# Mutating a nanobody against the ribonuclease P protein component

The surface covered by this nanobody, on the protein component of ribonuclease P from Actinomycetes, was largely helical. It took in two helical stretches, neighbouring strand and loop residues, and the end of the chain, mixing charged side chains with hydrophobic ones.

Target sequence: MLPTRHRMRTSAHFSTTVRSGARGGRRNVVVSVRLSTGAPSRVGFVVSKAVGNAVTRNKVKRRLRELSAETVRERPEGMDLVVRALPPAATAPWDELARDYRSAVATAVRRCA

Starting nanobody: EVQLVESGGGVVQPGGSLRLSCAASGFNGDIEIMYWYRQAAGIERELIARIKRNGSTYYVDSVKGRFTISRDNSENTMYLQMNSLRAEDTGLYYCAALGIDLEKLTVKTYWGQGTLVTVSS

Modelled complex:
């Protein structure tokens, strides 16, 4: 799915991406995108307790990991993403979540340009 | 359908200059970001410069001050002016573009085939 080298690890990295990046939002998700320098692209996930219990949060996180693997496959270097699930994501159908994710990423990338 | 074609590579002496071009065709929309990468023998491909649709640029330290990236959005063409070339600039130079697929609303990265630059005395 999402390889270990493409996973965002530190709170500083999350913070830099959110504060310095460009944002795209939809009903189910907000994505922050920051362009970086030649390092592997990294994806971090934020799924708060507002989304649901641990089982629900893990399900949502797993689905977002699957979607972000596509983004990283298309851009394996130089793009950092923080993907935040919003409460509606807890019950969103797969097709709706995927559409929101892809659209939010596209909006964020356009705003980085 | 989408194509990126590099040109302008060649052989040049140290201290010389070359201008690379990358022509993009077949896009159904705006190209958001364009990049130059280079790959020297035995080394992983590295980003050297990028330019956003709005003209904003970034350069790695090893080329800053010597290389200038530019783009002509009306012709979907990007350029790399390389001055004060050094032996370590030798390599295969790739153009890359990040665009949005209008049909799926997804980001995609497209790659050219590369153009060879040799700096030798």
């Amino acid at each position: 799915m999402l390889p270990t080298r493409h996973r965002m690890r530190t709170s500083a990295h999350f913070s830099t991406t959110v504060r310095s990046g460009a944002r795209g939002g939809r009903r189910n998700v907000v994505v922050s995108v920051r362009l970086s320098t030649g390092a592997p692209s990294r994806v971090g996930f934020v799924v708060s307790k507002a989304v649901g219990n641990a089982v629900t949060r893990n399900k949502v996180k797993r689905r977002l990991r699957e979607l972000s693997a596509e983004t990283v496959r298309e851009r394996p270097e130089g793009m950092d993403l923080v993907v935040r699930a919003l409460p509606p994501a807890a019950t969103a159908p797969w097709d709706e979540l995927a559409r929101d994710y892809r659209s939010a990423v596209a909006t964020a990338v356009r705003r980085c340009a | 359908e989408v194509q990126l074609v590099e040109s302008g590579g060649g052989v040049v002496q140290p201290g010389g200059s070359l201008r690379l071009s990358c022509a993009a065709s077949g896009f159904n929309g705006d190209i958001e970001i364009m990049y130059w990468y280079r790959q020297a023998a035995g080394i992983e491909r590295e980003l050297i410069a990028r330019i956003k649709r709005n003209g904003s640029t970034y350069y790695v330290d090893s080329v800053k001050g010597r290389f200038t990236i530019s783009r002509d959005n009306s012709e979907n063409t990007m350029y790399l002016q390389m001055n004060s070339l050094r032996a370590e600039d030798t390599g295969l130079y790739y153009c890359a573009a990040l665009g949005i697929d209008l049909e799926k609303l997804t980001v995609k990265t497209y790659w050219g085939q590369g153009t060879l630059v040799t700096v030798s005395s």

All structures and outcomes here were computed from models of the complex, and none was measured. Each trial was built on and compared with the best design so far, called the baseline. Numbering is sequential along each chain and follows no antibody scheme.

## Trial 1: Ile100Thr

Ile100Thr, in the nanobody's CDR3, was disfavored by the calculation. Neither the starting design nor this smaller, more polar variant could be placed reliably on the target, so no contacts explained the difference. The start remained the baseline.

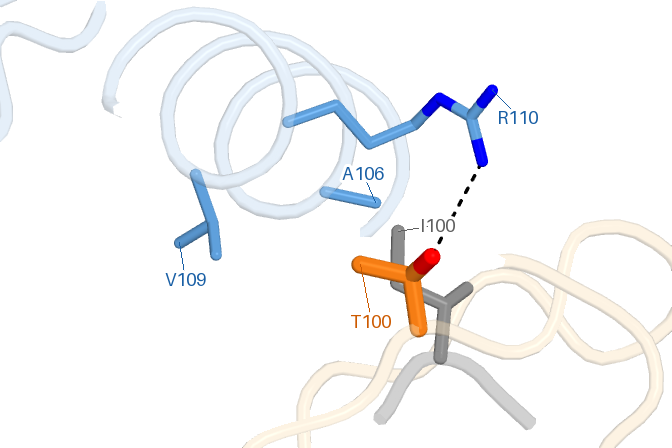
Ile100Thr near target Ala106, Val109 and Arg110, with the old side chain gray, the new one orange and target residues blue. Here and below, any dashes link polar atoms that lie close in one sampled model; the discussion ignores those that don't recur across predictions.

## Trial 2: Thr106Arg

The calculation favored Thr106Arg, also in CDR3, and it became the baseline. The nanobody now had a well-defined placement, with its Arg106 lying against target Glu70 and Arg102. It formed a salt bridge with the glutamate, while bringing its positive charge close to that of the target arginine. The larger side chain may have helped anchor the loop across both helices.

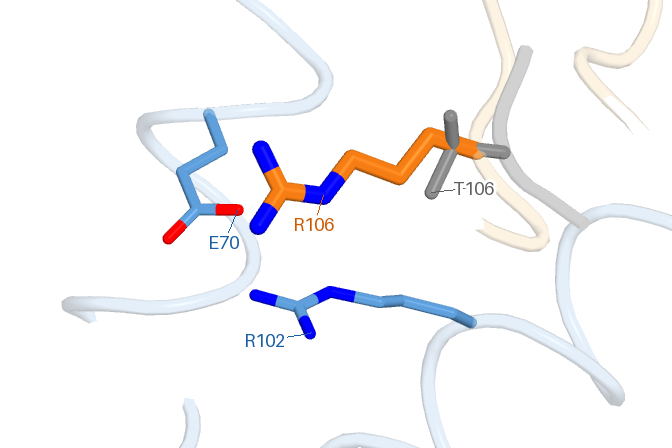
Thr106Arg with target Glu70 and Arg102.

## Trial 3: Asn54Ser

Asn54Ser in CDR2 was favored and carried forward. The asparagine had rested on the target's last residue, Ala113, and hydrogen-bonded to its backbone. Serine made a backbone-to-backbone hydrogen bond instead, perhaps because a smaller side chain let the main chains approach. Binder Arg53 also gained a hydrogen bond to the backbone of target Arg110, and binder Leu98 met target Arg75.

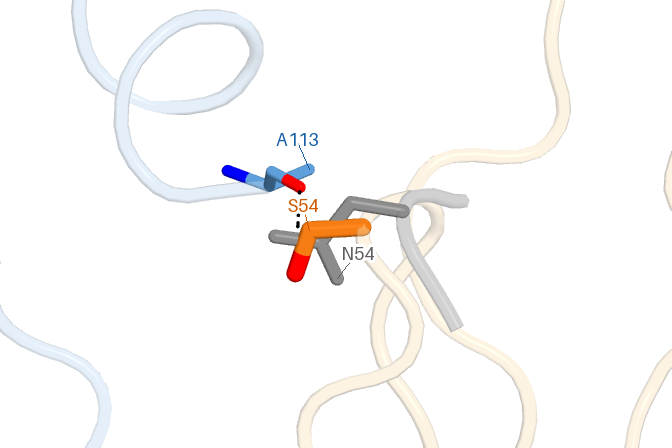
Asn54Ser beside target Ala113.

## Trial 4: Lys104Thr

The CDR3 mutation Lys104Thr was favored and joined the baseline. Both side chains only grazed target Arg102, though removing a positive charge nearby may have helped the loop settle. Binder Ile100 gained packing against target Val109, as did binder Leu105 against target Arg102. In exchange, binder Arg53 and Leu98 lost their packing on target Ala113 and Met79, respectively.

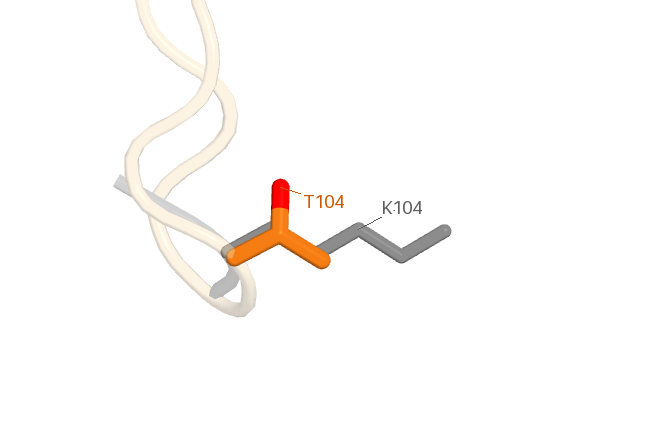
Lys104Thr, with no target residue near enough to be drawn.

## Trial 5: Tyr35Asp

The calculation disfavored Tyr35Asp in CDR1, so tyrosine stayed. Its ring had lain against target Arg75, and aspartate replaced that packing with a salt bridge. However, framework Tyr37 lost its hydrogen bonds to target Arg75 and Glu77, and binder Arg50 came close to the like-charged Arg75. The salt bridge and new contacts with target Ser36 and Thr37 apparently did not repay that disruption.

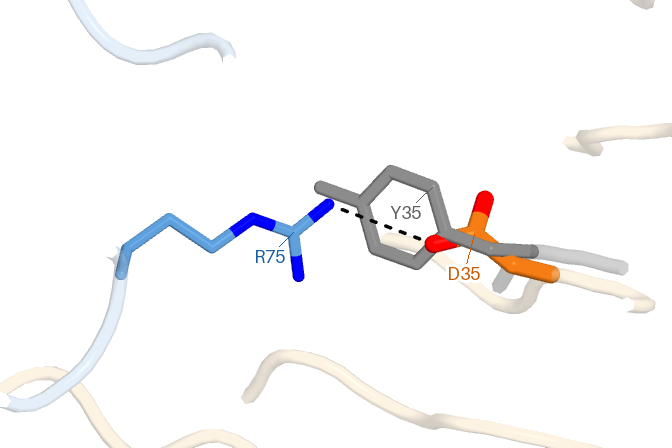
Tyr35Asp next to target Arg75.

## Trial 6: Ile100Tyr

Ile100Tyr in CDR3 was strongly disfavored and was dropped. Isoleucine had sat on target Ala106 and Val109, a small hydrophobic patch on a helix, whereas the tyrosine variant had no reliable placement. Together with the threonine result, this suggested a need for a hydrophobic side chain of moderate size.

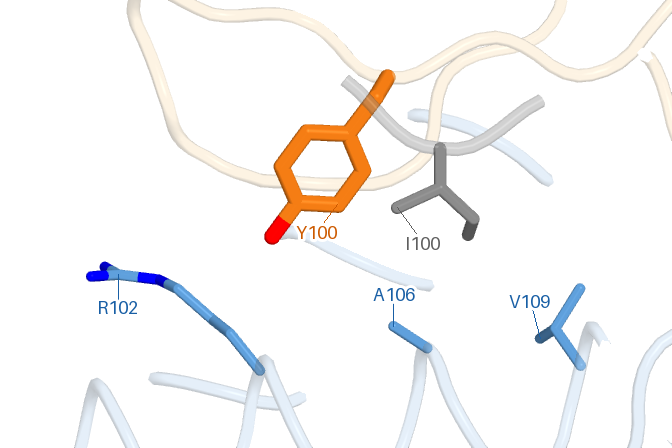
Ile100Tyr laid onto the earlier design's pose, with target Arg102, Ala106 and Val109.

## Trial 7: Lys52Gln

In CDR2, Lys52Gln was favored, giving a new baseline. Glutamine kept lysine's hydrogen bond to the backbone of target Cys112 and its contact with Ala113, and also reached target Leu35, which may suit an uncharged neighbour. Binder Arg50 gained contacts with target Leu35 and the Ser36 backbone, and binder Ile100 extended its packing to target Arg110.

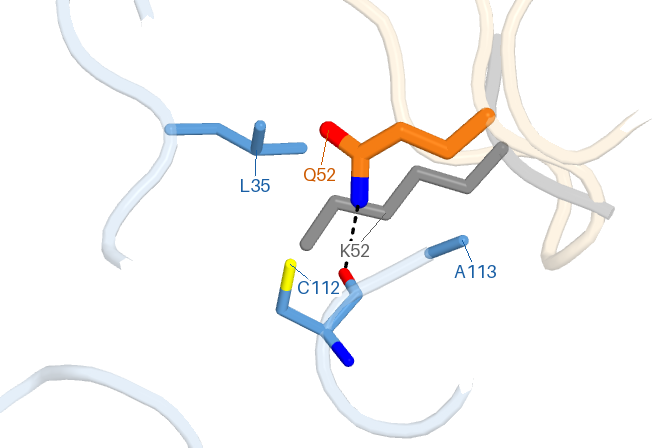
Lys52Gln among target Leu35, Cys112 and Ala113.

## Trial 8: Ile33Val

The calculation was essentially indifferent to Ile33Val in CDR1, and isoleucine was retained. It had packed against target Leu35, while valine, one carbon smaller, only brushed Leu35 and Ala113. That piece of hydrophobic packing seemed to contribute little.

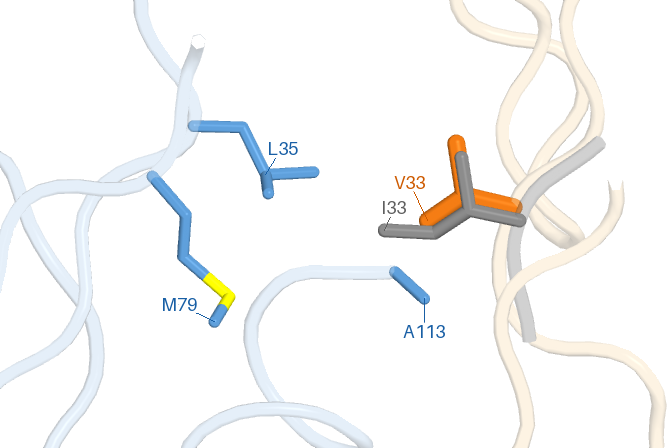
Ile33Val with target Leu35, Met79 and Ala113.

## Trial 9: Thr104Val

Thr104Val in CDR3 was disfavored, leaving the baseline unchanged. Like threonine, valine scarcely reached target Arg102, but neighbouring binder Leu105 lost its packing on that arginine. Valine has nearly threonine's shape without the hydroxyl. Since threonine had also outranked lysine, a small, neutral, polar residue may best support the loop here.

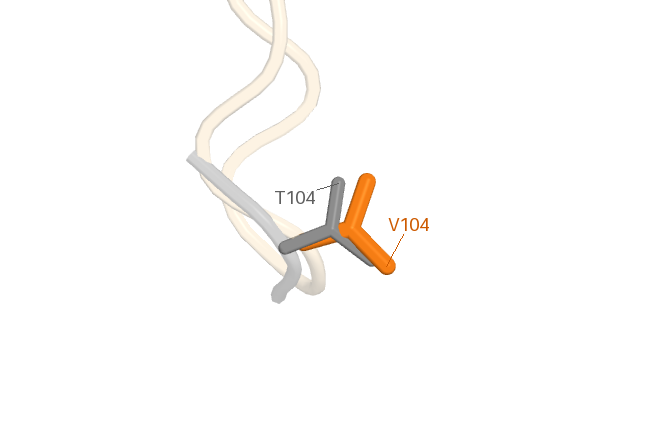
Thr104Val, with no target residue within drawing range.

## Trial 10: Tyr58Trp

Tyr58Trp in CDR2 was neither favored nor disfavored, and was not kept. The larger ring preserved tyrosine's contact with target Thr37 and spread onto Gly38, while binder Tyr35 gained a hydrogen bond to target Arg75. The added contacts brought no clear predicted benefit.

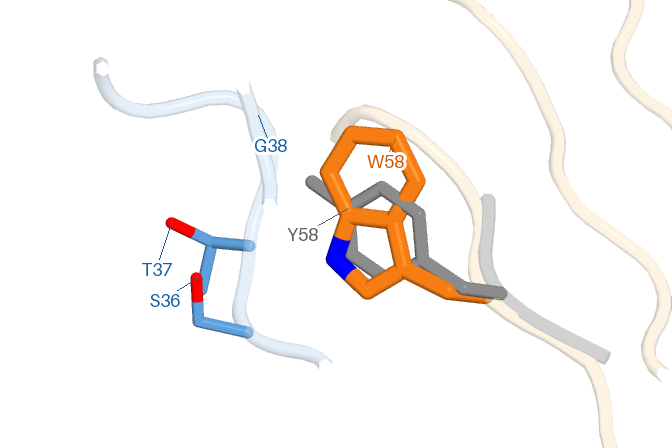
Tyr58Trp alongside target Ser36, Thr37 and Gly38.

## Trial 11: Arg106Ile

Arg106Ile in CDR3 came out about level with the baseline, which kept arginine. Isoleucine lay against target Glu70 and Arg102, giving up both the salt bridge to the first and the like-charge approach to the second. Those effects may have cancelled, or packing may have mattered more than charge all along.

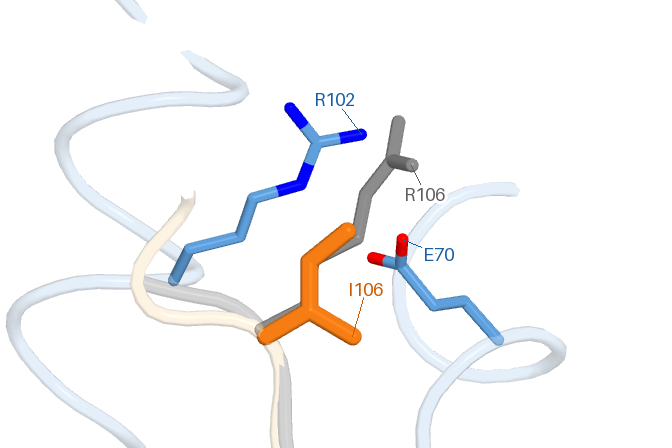
Arg106Ile with target Glu70 and Arg102.

## Trial 12: Glu32Arg, Tyr35Arg, Arg53Gly and Leu105Thr

Together, Glu32Arg and Tyr35Arg in CDR1, Arg53Gly in CDR2 and Leu105Thr in CDR3 were strongly disfavored and discarded. The variant could not be placed with confidence.

Binder Glu32 had formed a salt bridge with target Arg110, and binder Tyr35 had rested on target Arg75, so both new arginines plausibly faced repulsion. Also gone were the hydrogen bond from binder Arg53 to the target Arg110 backbone and the packing of binder Leu105 on target Arg102 and Ser103. No single mutation could be blamed.

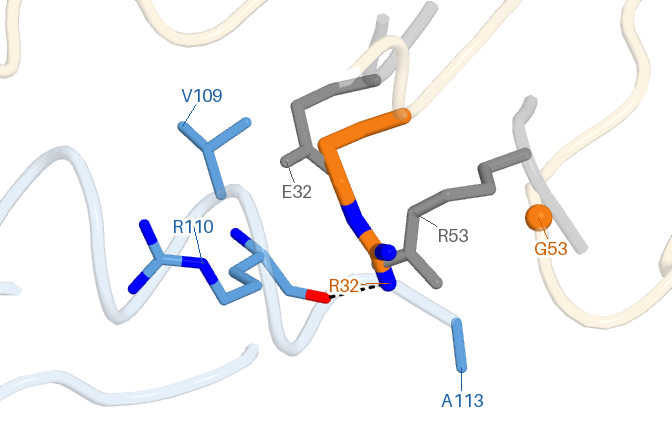
Glu32Arg and Arg53Gly near target Val109, Arg110 and Ala113.

## Trial 13: Arg50Ile, Gln52Asp, Ile100Met and Lys108Gln

Arg50Ile and Gln52Asp in CDR2, combined with Ile100Met and Lys108Gln in CDR3, were heavily disfavored, and the baseline stood. No dependable binding mode emerged.

Binder Arg50 and Gln52 had both touched target Leu35 and hydrogen-bonded to the target backbone. Binder Ile100 had covered target Ala106, Val109 and Arg110, while binder Lys108 only skimmed target Glu74. Disturbing both loops at once was probably too much, but the individual effects were not separable.

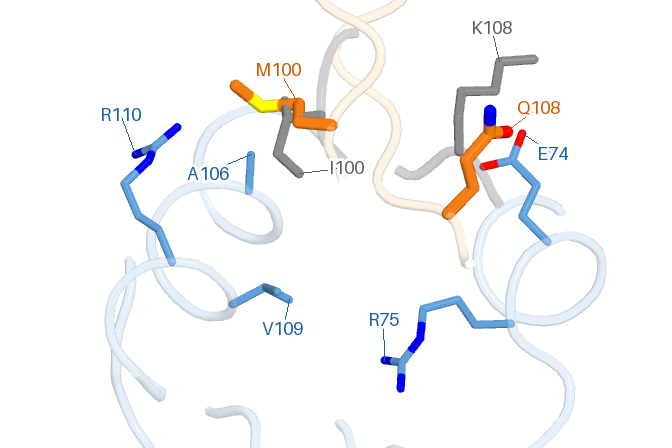
Ile100Met and Lys108Gln with target Glu74, Arg75, Ala106, Val109 and Arg110.

## Trial 14: Gly29Val, Gln52Lys, Asp101Glu and Leu105Asp

Gly29Val in CDR1, the reversion Gln52Lys in CDR2, and Asp101Glu and Leu105Asp in CDR3 were favored as a group, and all entered the baseline.

Binder Asp105 kept leucine's contacts with target Arg102 and Ser103, added Ala106 and hydrogen-bonded to Ser103. A carboxylate plausibly suited this polar, positively charged spot. Binder residues 29 and 101 made no consistent target contact before or after. Binder Lys52 still held target Cys112 and Ala113 but left Leu35, and binder Arg50 lost its contacts with target Leu35 and Ser36.

Elsewhere, binder Asp30 gained a salt bridge with target Arg110, and binder Leu47 and Leu98 settled against target Thr37 and Met79, respectively. The gain could not be assigned to any one mutation.

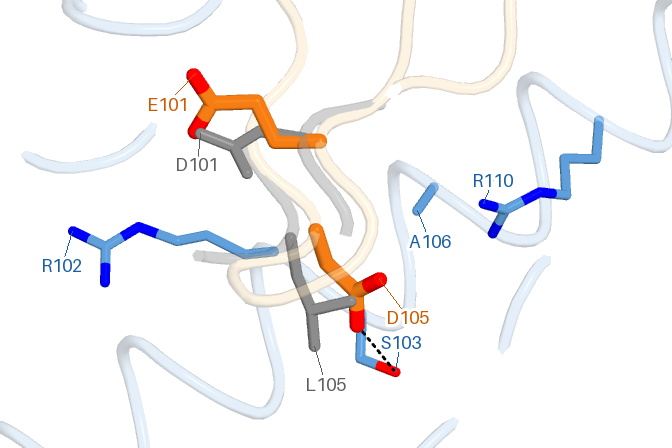
Leu105Asp and Asp101Glu with target Arg102, Ser103, Ala106 and Arg110.

## Trial 15: Tyr58Phe

Tyr58Phe in CDR2 made little difference to the calculation, so tyrosine remained. Phenylalanine still leaned on target Thr37 but lost the hydrogen bond to it. With tryptophan also tolerated earlier, an aromatic ring appeared sufficient here.

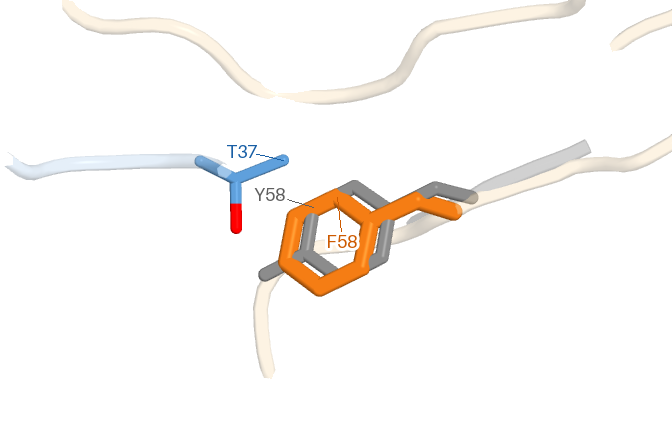
Tyr58Phe beside target Thr37.

## Trial 16: Arg53Phe

The CDR2 mutation Arg53Phe was disfavored and set aside. Both residues made only glancing contact with target Ala113, so the contacts did not explain the result.

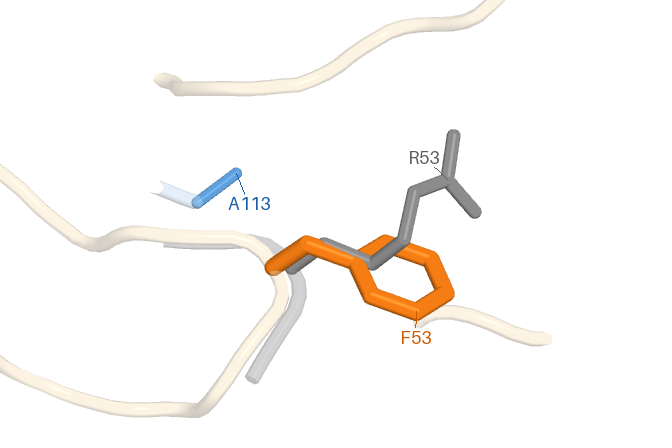
Arg53Phe near target Ala113.

## Trial 17: Leu98Phe

For Leu98Phe in CDR3, the calculation showed no clear preference, and leucine stayed. Phenylalanine kept the packing on target Arg75 and Met79 and reached Val109, while binder Val107 met target Thr71. Binder Tyr35 traded packing for a hydrogen bond to target Arg75, binder Tyr37 lost its bond to that arginine, and binder Ile33 came off target Leu35. Gains and losses seemed to balance.

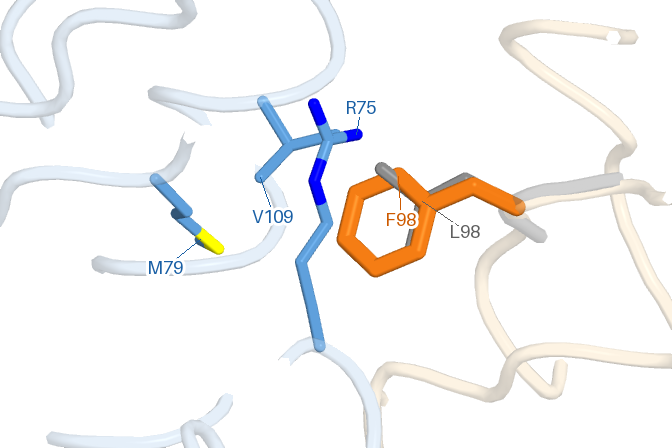
Leu98Phe among target Arg75, Met79 and Val109.

## The final design

The best design overall came from trial 14 and was strongly favored over the start, with a confidently predicted interface. It carried Gly29Val, Asn54Ser, Asp101Glu, Lys104Thr, Leu105Asp and Thr106Arg, position 52 having returned to lysine.

Final nanobody: EVQLVESGGGVVQPGGSLRLSCAASGFNVDIEIMYWYRQAAGIERELIARIKRSGSTYYVDSVKGRFTISRDNSENTMYLQMNSLRAEDTGLYYCAALGIELETDRVKTYWGQGTLVTVSS

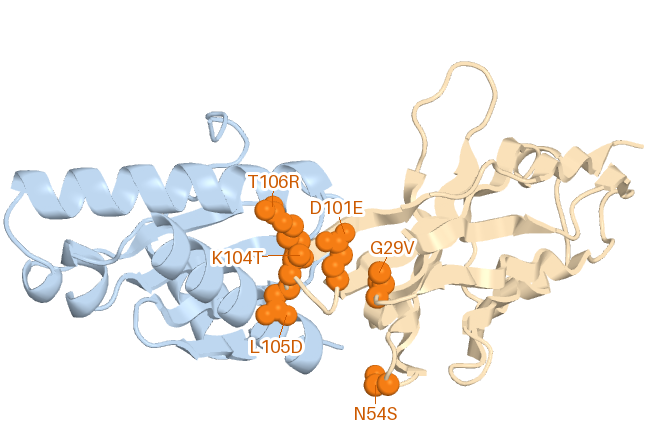
The final complex, with the target pale blue, the binder pale orange and side chains that differ from the start as orange spheres.

## What this target wants from a binder

The predictions favored a CDR3 lying across the target's helices. Binder Ile100 covered target Ala106, Val109 and Arg110, and leucine or phenylalanine at binder position 98 covered target Arg75 and Met79. Binder position 106 took arginine or isoleucine against target Glu70 and Arg102, and position 104 did best with threonine. Binder Asp105 suited the polar patch around target Ser103, though it was never tested alone, and binder Lys108 and Thr109 engaged target Glu74.

Around this core, the favored models set the acidic binder residues Asp30 and Glu32 against target Arg110, and binder Tyr35 and Tyr37 against target Arg75, with Tyr37 also bonding to target Glu77. The target's C-terminus was held by a small serine at binder position 54 and a hydrogen-bond donor at 52, where glutamine outranked lysine in the only direct comparison. Binder position 58 accepted every aromatic tried, and 33 accepted isoleucine or valine.

The predictions argued against threonine or tyrosine at binder position 100, aspartate at 35, valine at 104 and phenylalanine at 53. Less certainly, since the evidence came from combined mutations, they warned against facing the target's arginines with more arginines.